The target is a DUF6894 domain-containing protein from Bradyrhizobium.

Target sequence: MSRYFFHVVGGDREYRDDNGLRFDSSQDAAAHAAKIAAELAQDGDQYRGFAVVVTDEDDRELKRVFVKLTEASS

Starting nanobody, numbered sequentially along the chain: QVQLQESGGGLVQAGGSLRLSCTASGRTSSRYSAGWFRQAPGKDREFVAAISGLGSSTDNAGSVKGRFTISRDNAKNTVYLQMNSLKPEDTAVYYCAAVNGLFLGPYTEFDYWGQGTQVTVSS

Structure prediction before any mutation:
């Protein structure tokens, strides 16, 4: 079980995850990032073009999942 | 450190509504995820609802889906629990909880807890 950090980045803005979340594997963390990205896409247009960036404790990027890729909510 | 203060509890008749408030203080640097838990006499504390620190993602326990709504006002550092269609089985002490994090995960533990507010639903 390791701690993974879920940063949200886009344009000039970045929301850094200072707390992180624990997962049994990096695969589970990557799946969670996809869930987060899907939820942000449904939260209006404010995160359009953003990405969820998963890092380990050393700030090494493990996965990047883009928000609002192709699926229209209307 | 973060301090949480609940308000809005009380006595209400079945079918009625209440809105609980939870105001956070002492936190200045990051958004926080929050939740509501409740504990009836002789029972374990149970999850009621949670809201992520970033975005508007929410989750509700099955027993309160469609009746309770969690929301937040970041300008006031306040999280709300709107409770509609109340039933006597909703009688419990309701606790606000928080963690300094943008998102909730399967192993998330809340670091900060309020003192609780009593909700009593009469038949």
């Amino acid at each position: 079980m390791s701690r993974y950090f879920f940063h949200v980045v886009g344009g000039d803005r970045e929301y850094r995850d200072d707390n992180g979340l624990r997962f049994d594997s990096s695969q589970d963390a990557a799946a969670h990032a996809a869930k987060i990205a899907a939820e942000l896409a449904q939260d209006g247009d404010q995160y359009r073009g953003f990405a969820v960036v998963v890092t380990d404790e050393d700030d090494r990027e493990l996965k990047r999942v883009f928000v609002k890729l192709t699926e229209a909510s209307s | 450190q973060v301090q949480l203060q609940e308000s809005g509890g009380g006595l209400v008749q079945a079918g009625g509504s209440l809105r609980l408030s939870c105001t956070a203080s002492g936190r200045t640097s990051s958004r926080y995820s929050a939740g509501w838990f409740r504990q009836a006499p002789g029972k374990d504390r149970e999850f009621v609802a949670a809201i992520s620190g970033l975005g508007s993602s929410t989750d509700n326990a099955g027993s309160v889906k469609g009746r309770f709504t969690i929301s937040r006002d970041n300008a006031k550092n306040t999280v709300y629990l709107q409770m509609n269609s109340l039933k006597p089985e909703d009688t419990a002490v309701y606790y606000c909880a928080a963690v300094n994090g943008l998102f909730l995960g399967p192993y998330t533990e809340f670091d900060y807890w309020g003192q609780g507010t009593q909700v009593t639903v009469s038949s």

All structures and binding effects described here were predicted by computation, not measured.

Trial 1 made the substitution S56G in the binder's CDR2, and computed binding went up. Ser56 had hydrogen-bonded to the target's Asp43 through both side chain and backbone, whereas Gly56 kept no lasting contact. Losing those bonds does not explain a gain, though glycine's flexibility may have eased the loop's fit. The variant became the incumbent.

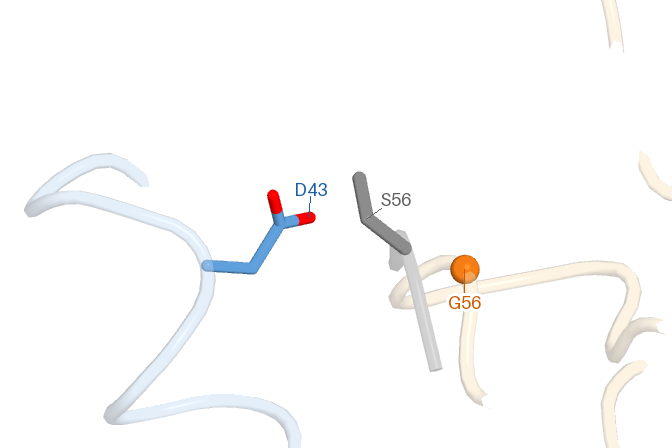
S56G beside the target's Asp43, with the old side chain gray, the new one orange and target residues blue. Only one of the repeated predictions is pictured each time, with dashes for its possible hydrogen bonds; the text counts only contacts that most of the models share.

In trial 2, Y107R in CDR3 was predicted to be severely damaging. Tyr107 had rested against the target's Met1, Arg22 and Asp24, hydrogen-bonding to the last two. With arginine, the binder could not be placed reliably. Arginine might in principle pair with Asp24, but it lacks the ring and would bring positive charge close to Arg22.

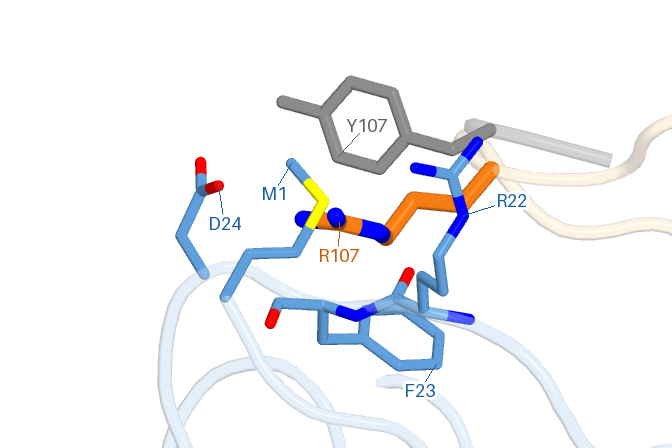
Y107R overlaid on the incumbent's pose, with the target's Met1, Arg22, Phe23 and Asp24.

Trial 3 tested L54S in CDR2, which gave a far poorer predicted binder. Leu54 had nestled among the target's Val8, Tyr15, Leu40 and Tyr47, and the variant had no dependable binding pose. Small, polar serine probably left this hydrophobic patch unfilled.

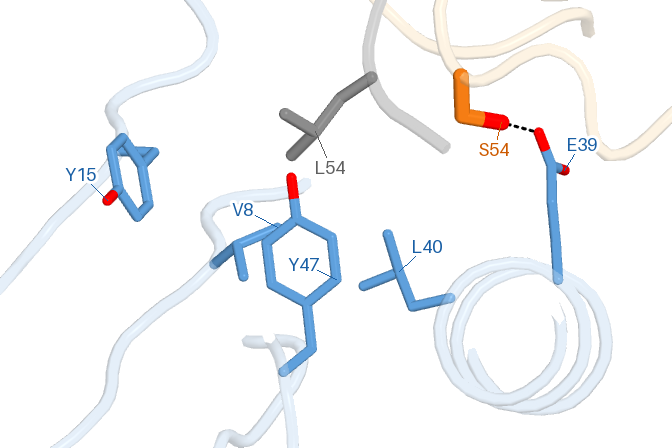
L54S among the target's Val8, Tyr15, Glu39, Leu40 and Tyr47.

With L104I+D111A, both in CDR3, trial 4 underperformed in silico. Ile104 preserved the backbone hydrogen bond to the target's His32, while Ala111 gave up aspartate's faint contact with Asn19. Nearby, the binder's Tyr107 lost its backbone hydrogen bond to the target's Arg22. The loop may have shifted, but neither substitution could be singled out.

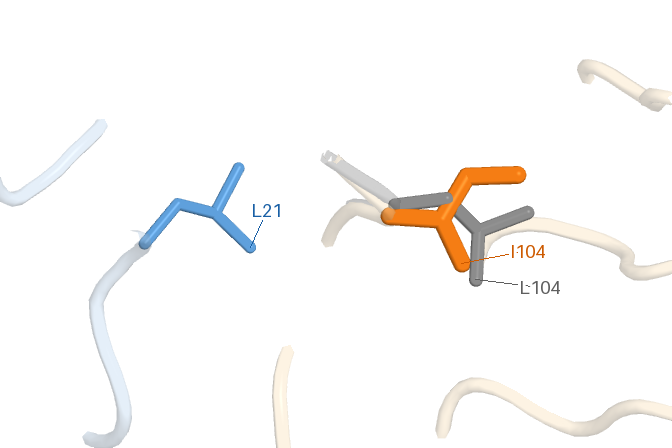
L104I near the target's Leu21.

Computed binding fell sharply in trial 5, S57R+P106T, and no convincing pose emerged. In CDR2, Ser57 had contacted and hydrogen-bonded to the target's Glu39; in CDR3, Pro106 had lain against its Phe23. Arginine could have been repelled by the target's nearby Lys35, or threonine could have loosened a loop that proline had stiffened.

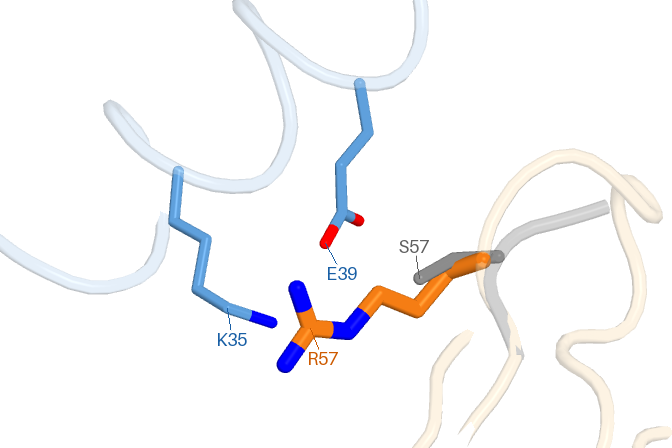
S57R overlaid on the incumbent's pose, with the target's Lys35 and Glu39.

Trial 6 combined G101L+E109Q in CDR3 and underperformed badly in silico, leaving the binder's placement uncertain. Gly101 had only grazed the target's Asn19, and Glu109 had formed a salt bridge with its Arg22. Neutral glutamine cannot form that bridge, while leucine may have crowded a spot that suited glycine. Either could have contributed.

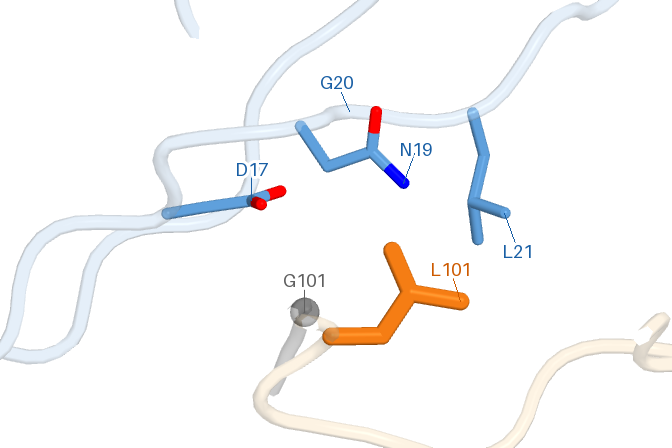
G101L beside the target's Asp17, Asn19, Gly20 and Leu21.

The CDR2 pair G55T+G56S made trial 7 a poorer predicted binder. Gly55 had skimmed the target's Leu40, Asp43 and Tyr47, whereas Thr55 pressed against Glu39 and Leu40. The restored Ser56 merely brushed Asp43, without its original hydrogen bonds. The added contact may have been outweighed by the loss of two flexible glycines.

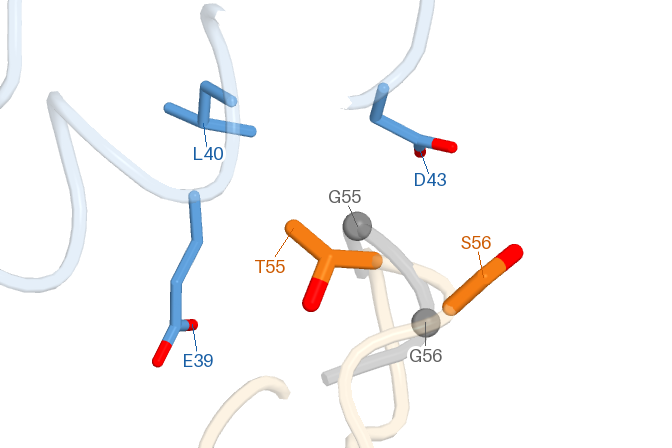
G55T+G56S with the target's Glu39, Leu40 and Asp43.

In trial 8, L54V+G55R sent computed binding far down, with no trustworthy pose. Valine is hydrophobic but shorter than leucine, so it may have fallen short of the patch around the target's Val8 and Tyr15. Arginine also put a long, charged chain where Gly55 had lightly met Leu40, Asp43 and Tyr47. The two effects could not be separated.

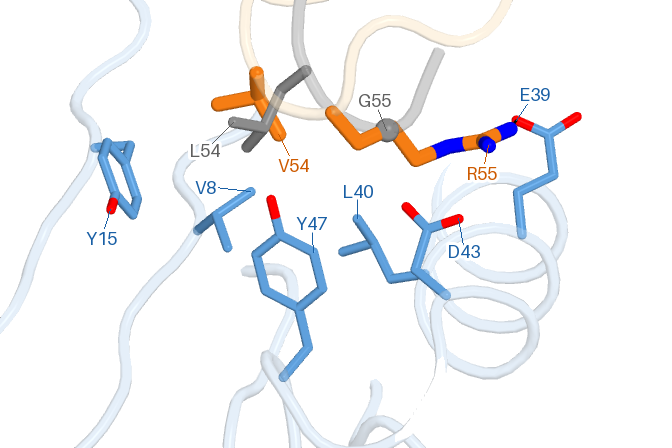
L54V+G55R with the target's Val8, Tyr15, Glu39, Leu40, Asp43 and Tyr47.

Trial 9, L54R+S57R, was predicted to be highly damaging. The substitutions replaced the residues facing the target's hydrophobic patch and its Glu39, and the complex could not be modelled with confidence. Burying a charge in place of Leu54 would be costly, although Arg57 had also featured in the heavy decline of trial 5.

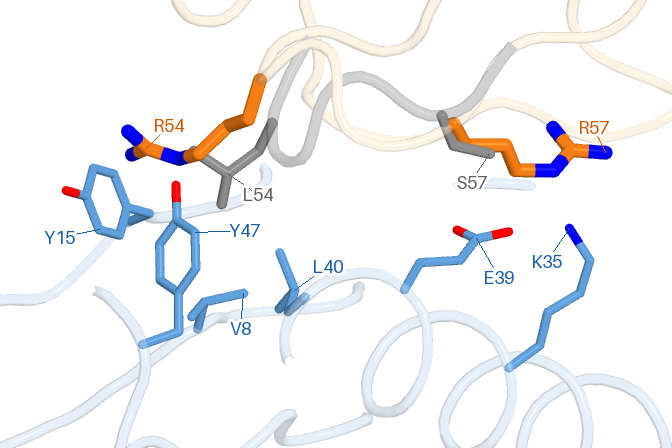
L54R+S57R overlaid on the incumbent's pose, with the target's Val8, Tyr15, Lys35, Glu39, Leu40 and Tyr47.

Trial 10 brought S57L+N100L, which outperformed the incumbent in silico. Leu57 gave up serine's hydrogen bond to the target's Glu39 but stayed against that residue and reached Ile36 on the same helix. In CDR3, Leu100 grazed the target's Asn19 just as asparagine had, while the binder's Glu109 lost its salt bridge to Arg22. The new hydrophobic contact was a plausible source of the gain, but neither substitution was tested alone. Both were carried forward with S56G as the new incumbent.

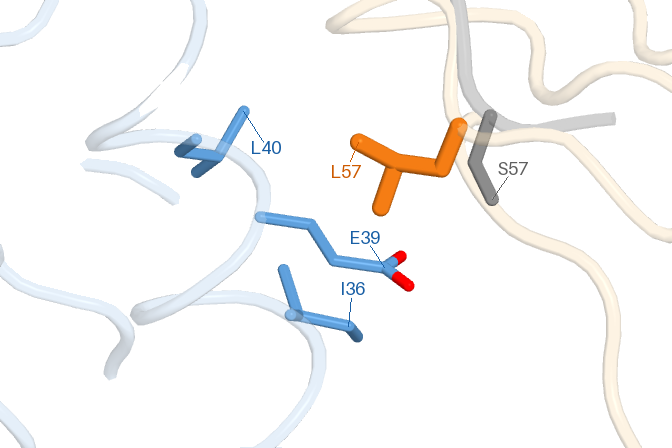
S57L against the target's Ile36, Glu39 and Leu40.

Computed binding dropped steeply with S33T+L100N in trial 11. Position 33, in CDR1, had no persistent target contact as serine or threonine, and the restored Asn100 still only brushed the target's Asn19. The binder's Glu109 regained its salt bridge, but Leu57 lost touch with the target's Ile36. Position 33 or 100 may therefore have influenced the interface indirectly, by shaping the loops.

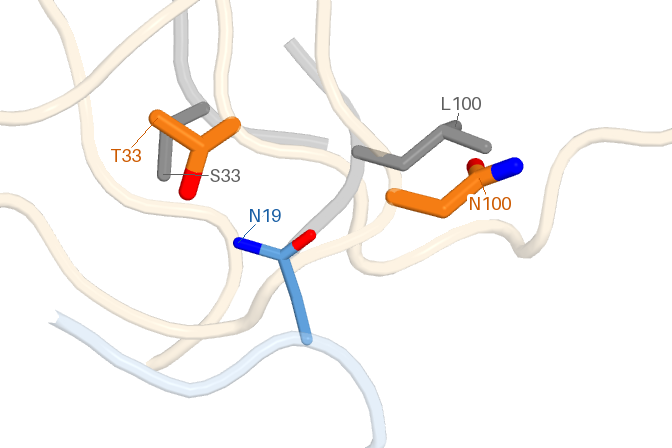
L100N+S33T with the target's Asn19.

Trial 12 applied L104I+D111A to the new incumbent and again gave a poorer predicted binder. The backbone bond from position 104 to the target's His32 survived, and position 111 had no stable contact before or after. The binder even gained contacts, Leu102 with the target's Arg16 and Glu109 with its Arg22, so the contacts did not account for the decline.

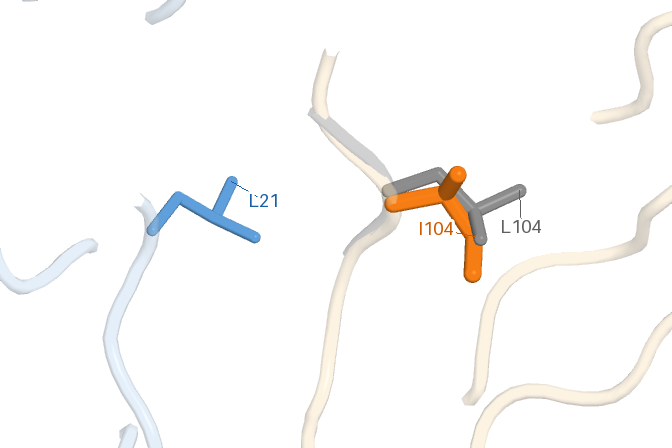
L104I beside the target's Leu21.

In trial 13, L57V+Y107F underperformed by a wide margin in silico. The shorter Val57 still met the target's Glu39 but no longer reached Ile36. Phe107 kept only Met1, losing contact with Arg22 and Asp24. Phenylalanine lacks tyrosine's hydroxyl, the likely donor in the hydrogen bond to Asp24. Both sites lost contacts, so the cost could not be apportioned.

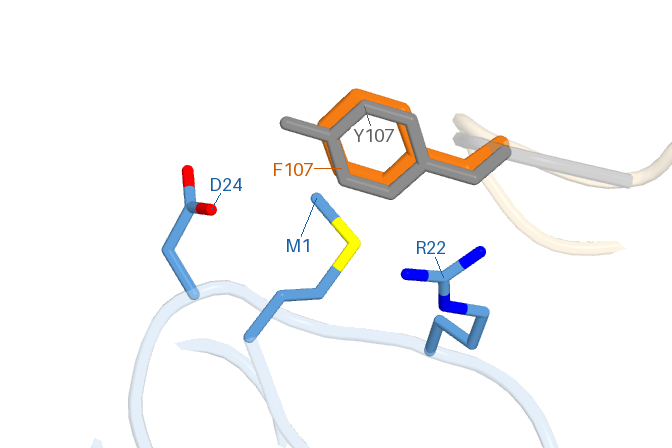
Y107F with the target's Met1, Arg22 and Asp24.

The CDR3 substitutions L104I+T108Y were predicted to be tolerated in trial 14, with little net change, and the incumbent stayed. Ile104 held the backbone bond to the target's His32, while Tyr108 lost threonine's slight contact with Leu21. The binder's Tyr107 let go of the target's Arg22 and Asp24, hydrogen bond included, as Glu109 recovered its salt bridge to Arg22. These changes may have offset each other.

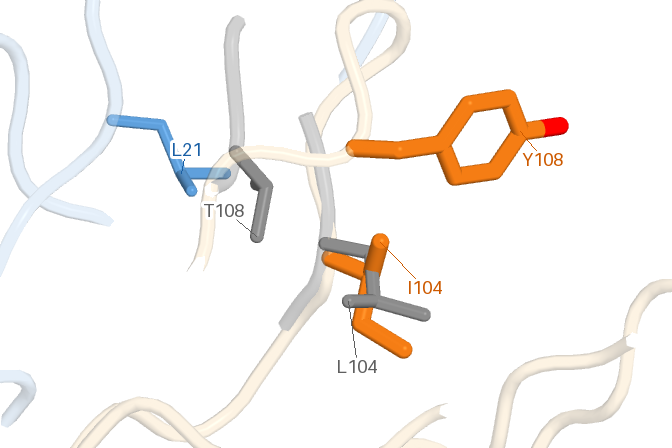
L104I+T108Y near the target's Leu21.

Trial 15, L57Y+Y107W, produced a much poorer predicted binder. Tyr57 retained the target's Glu39 but lost Ile36, and Trp107 touched only Met1, with no hydrogen bond to Asp24. Larger side chains thus shed the same contacts as the smaller ones in trial 13, suggesting that shape mattered more than bulk.

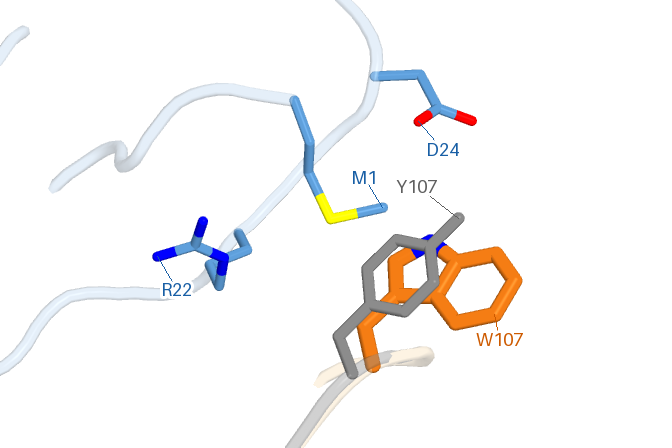
Y107W with the target's Met1, Arg22 and Asp24.

Trial 16 tested L104I alone, and computed binding went down. The backbone hydrogen bond to the target's His32 was unchanged, so the contacts offered no explanation. Isoleucine branches closer to the backbone than leucine and may have suited the loop less well. This substitution could thus account for the declines in trials 4 and 12, with T108Y perhaps compensating in trial 14.

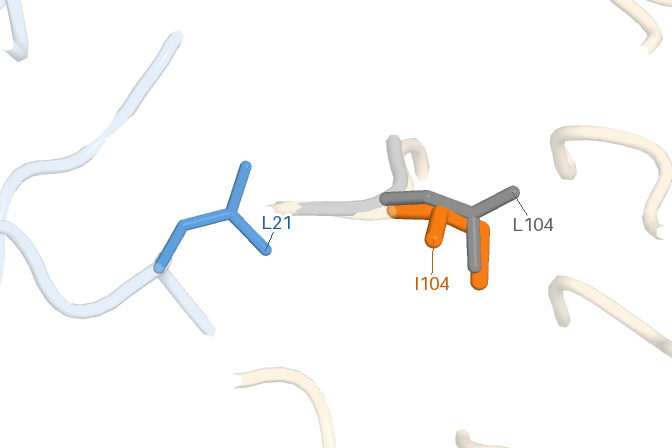
L104I next to the target's Leu21.

The best design was the incumbent from trial 10, carrying S56G+S57L+N100L. It was a far better predicted binder than the starting nanobody, with a confidently modelled interface.

Final sequence: QVQLQESGGGLVQAGGSLRLSCTASGRTSSRYSAGWFRQAPGKDREFVAAISGLGGLTDNAGSVKGRFTISRDNAKNTVYLQMNSLKPEDTAVYYCAAVLGLFLGPYTEFDYWGQGTQVTVSS

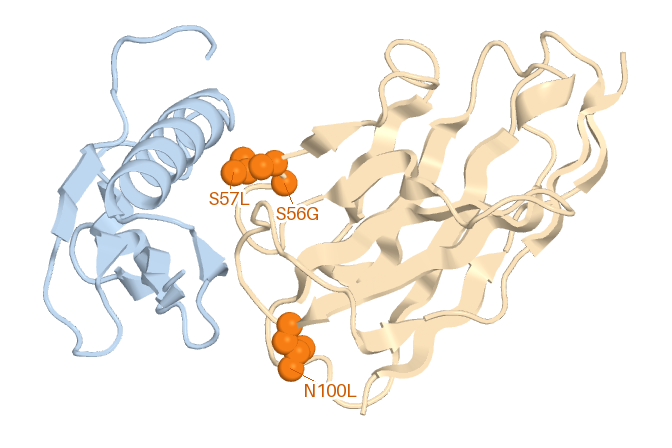
The whole final complex, with the target pale blue, the binder pale orange and side chains that differ from the start as orange spheres.

For this target, the predictions favor well-fitted hydrophobic side chains in both CDR2 and CDR3. In CDR2, that means Leu54 against the target's Val8, Tyr15 and Tyr47, flexible glycines at 55 and 56, and Leu57 reaching Ile36 and Glu39, a substitution that helped in company with Leu100. In CDR3, they favor Tyr107, whose ring and hydroxyl suit the target's Met1, Arg22 and Asp24, along with leucine at 104, where the backbone bonds to His32. Pro106 against the target's Phe23 belongs to this surface too, though it was never changed alone.

The remaining contacts came from binder residues that were never varied: Phe103 with the target's Phe6, Val8 and Ile36, Leu102 with Tyr15 and Asp17, and Arg31 of CDR1 with Tyr15.

The predictions argue against serine at 54, arginine at 107 and isoleucine at 104. On the weaker evidence of paired substitutions, they also disfavor valine or arginine at 54, arginine, valine or tyrosine at 57, other aromatics at 107, and added bulk at 55 or 101. Polar contacts were not automatically worth keeping: the best design did without both the hydrogen bonds to the target's Asp43 and the salt bridge to its Arg22.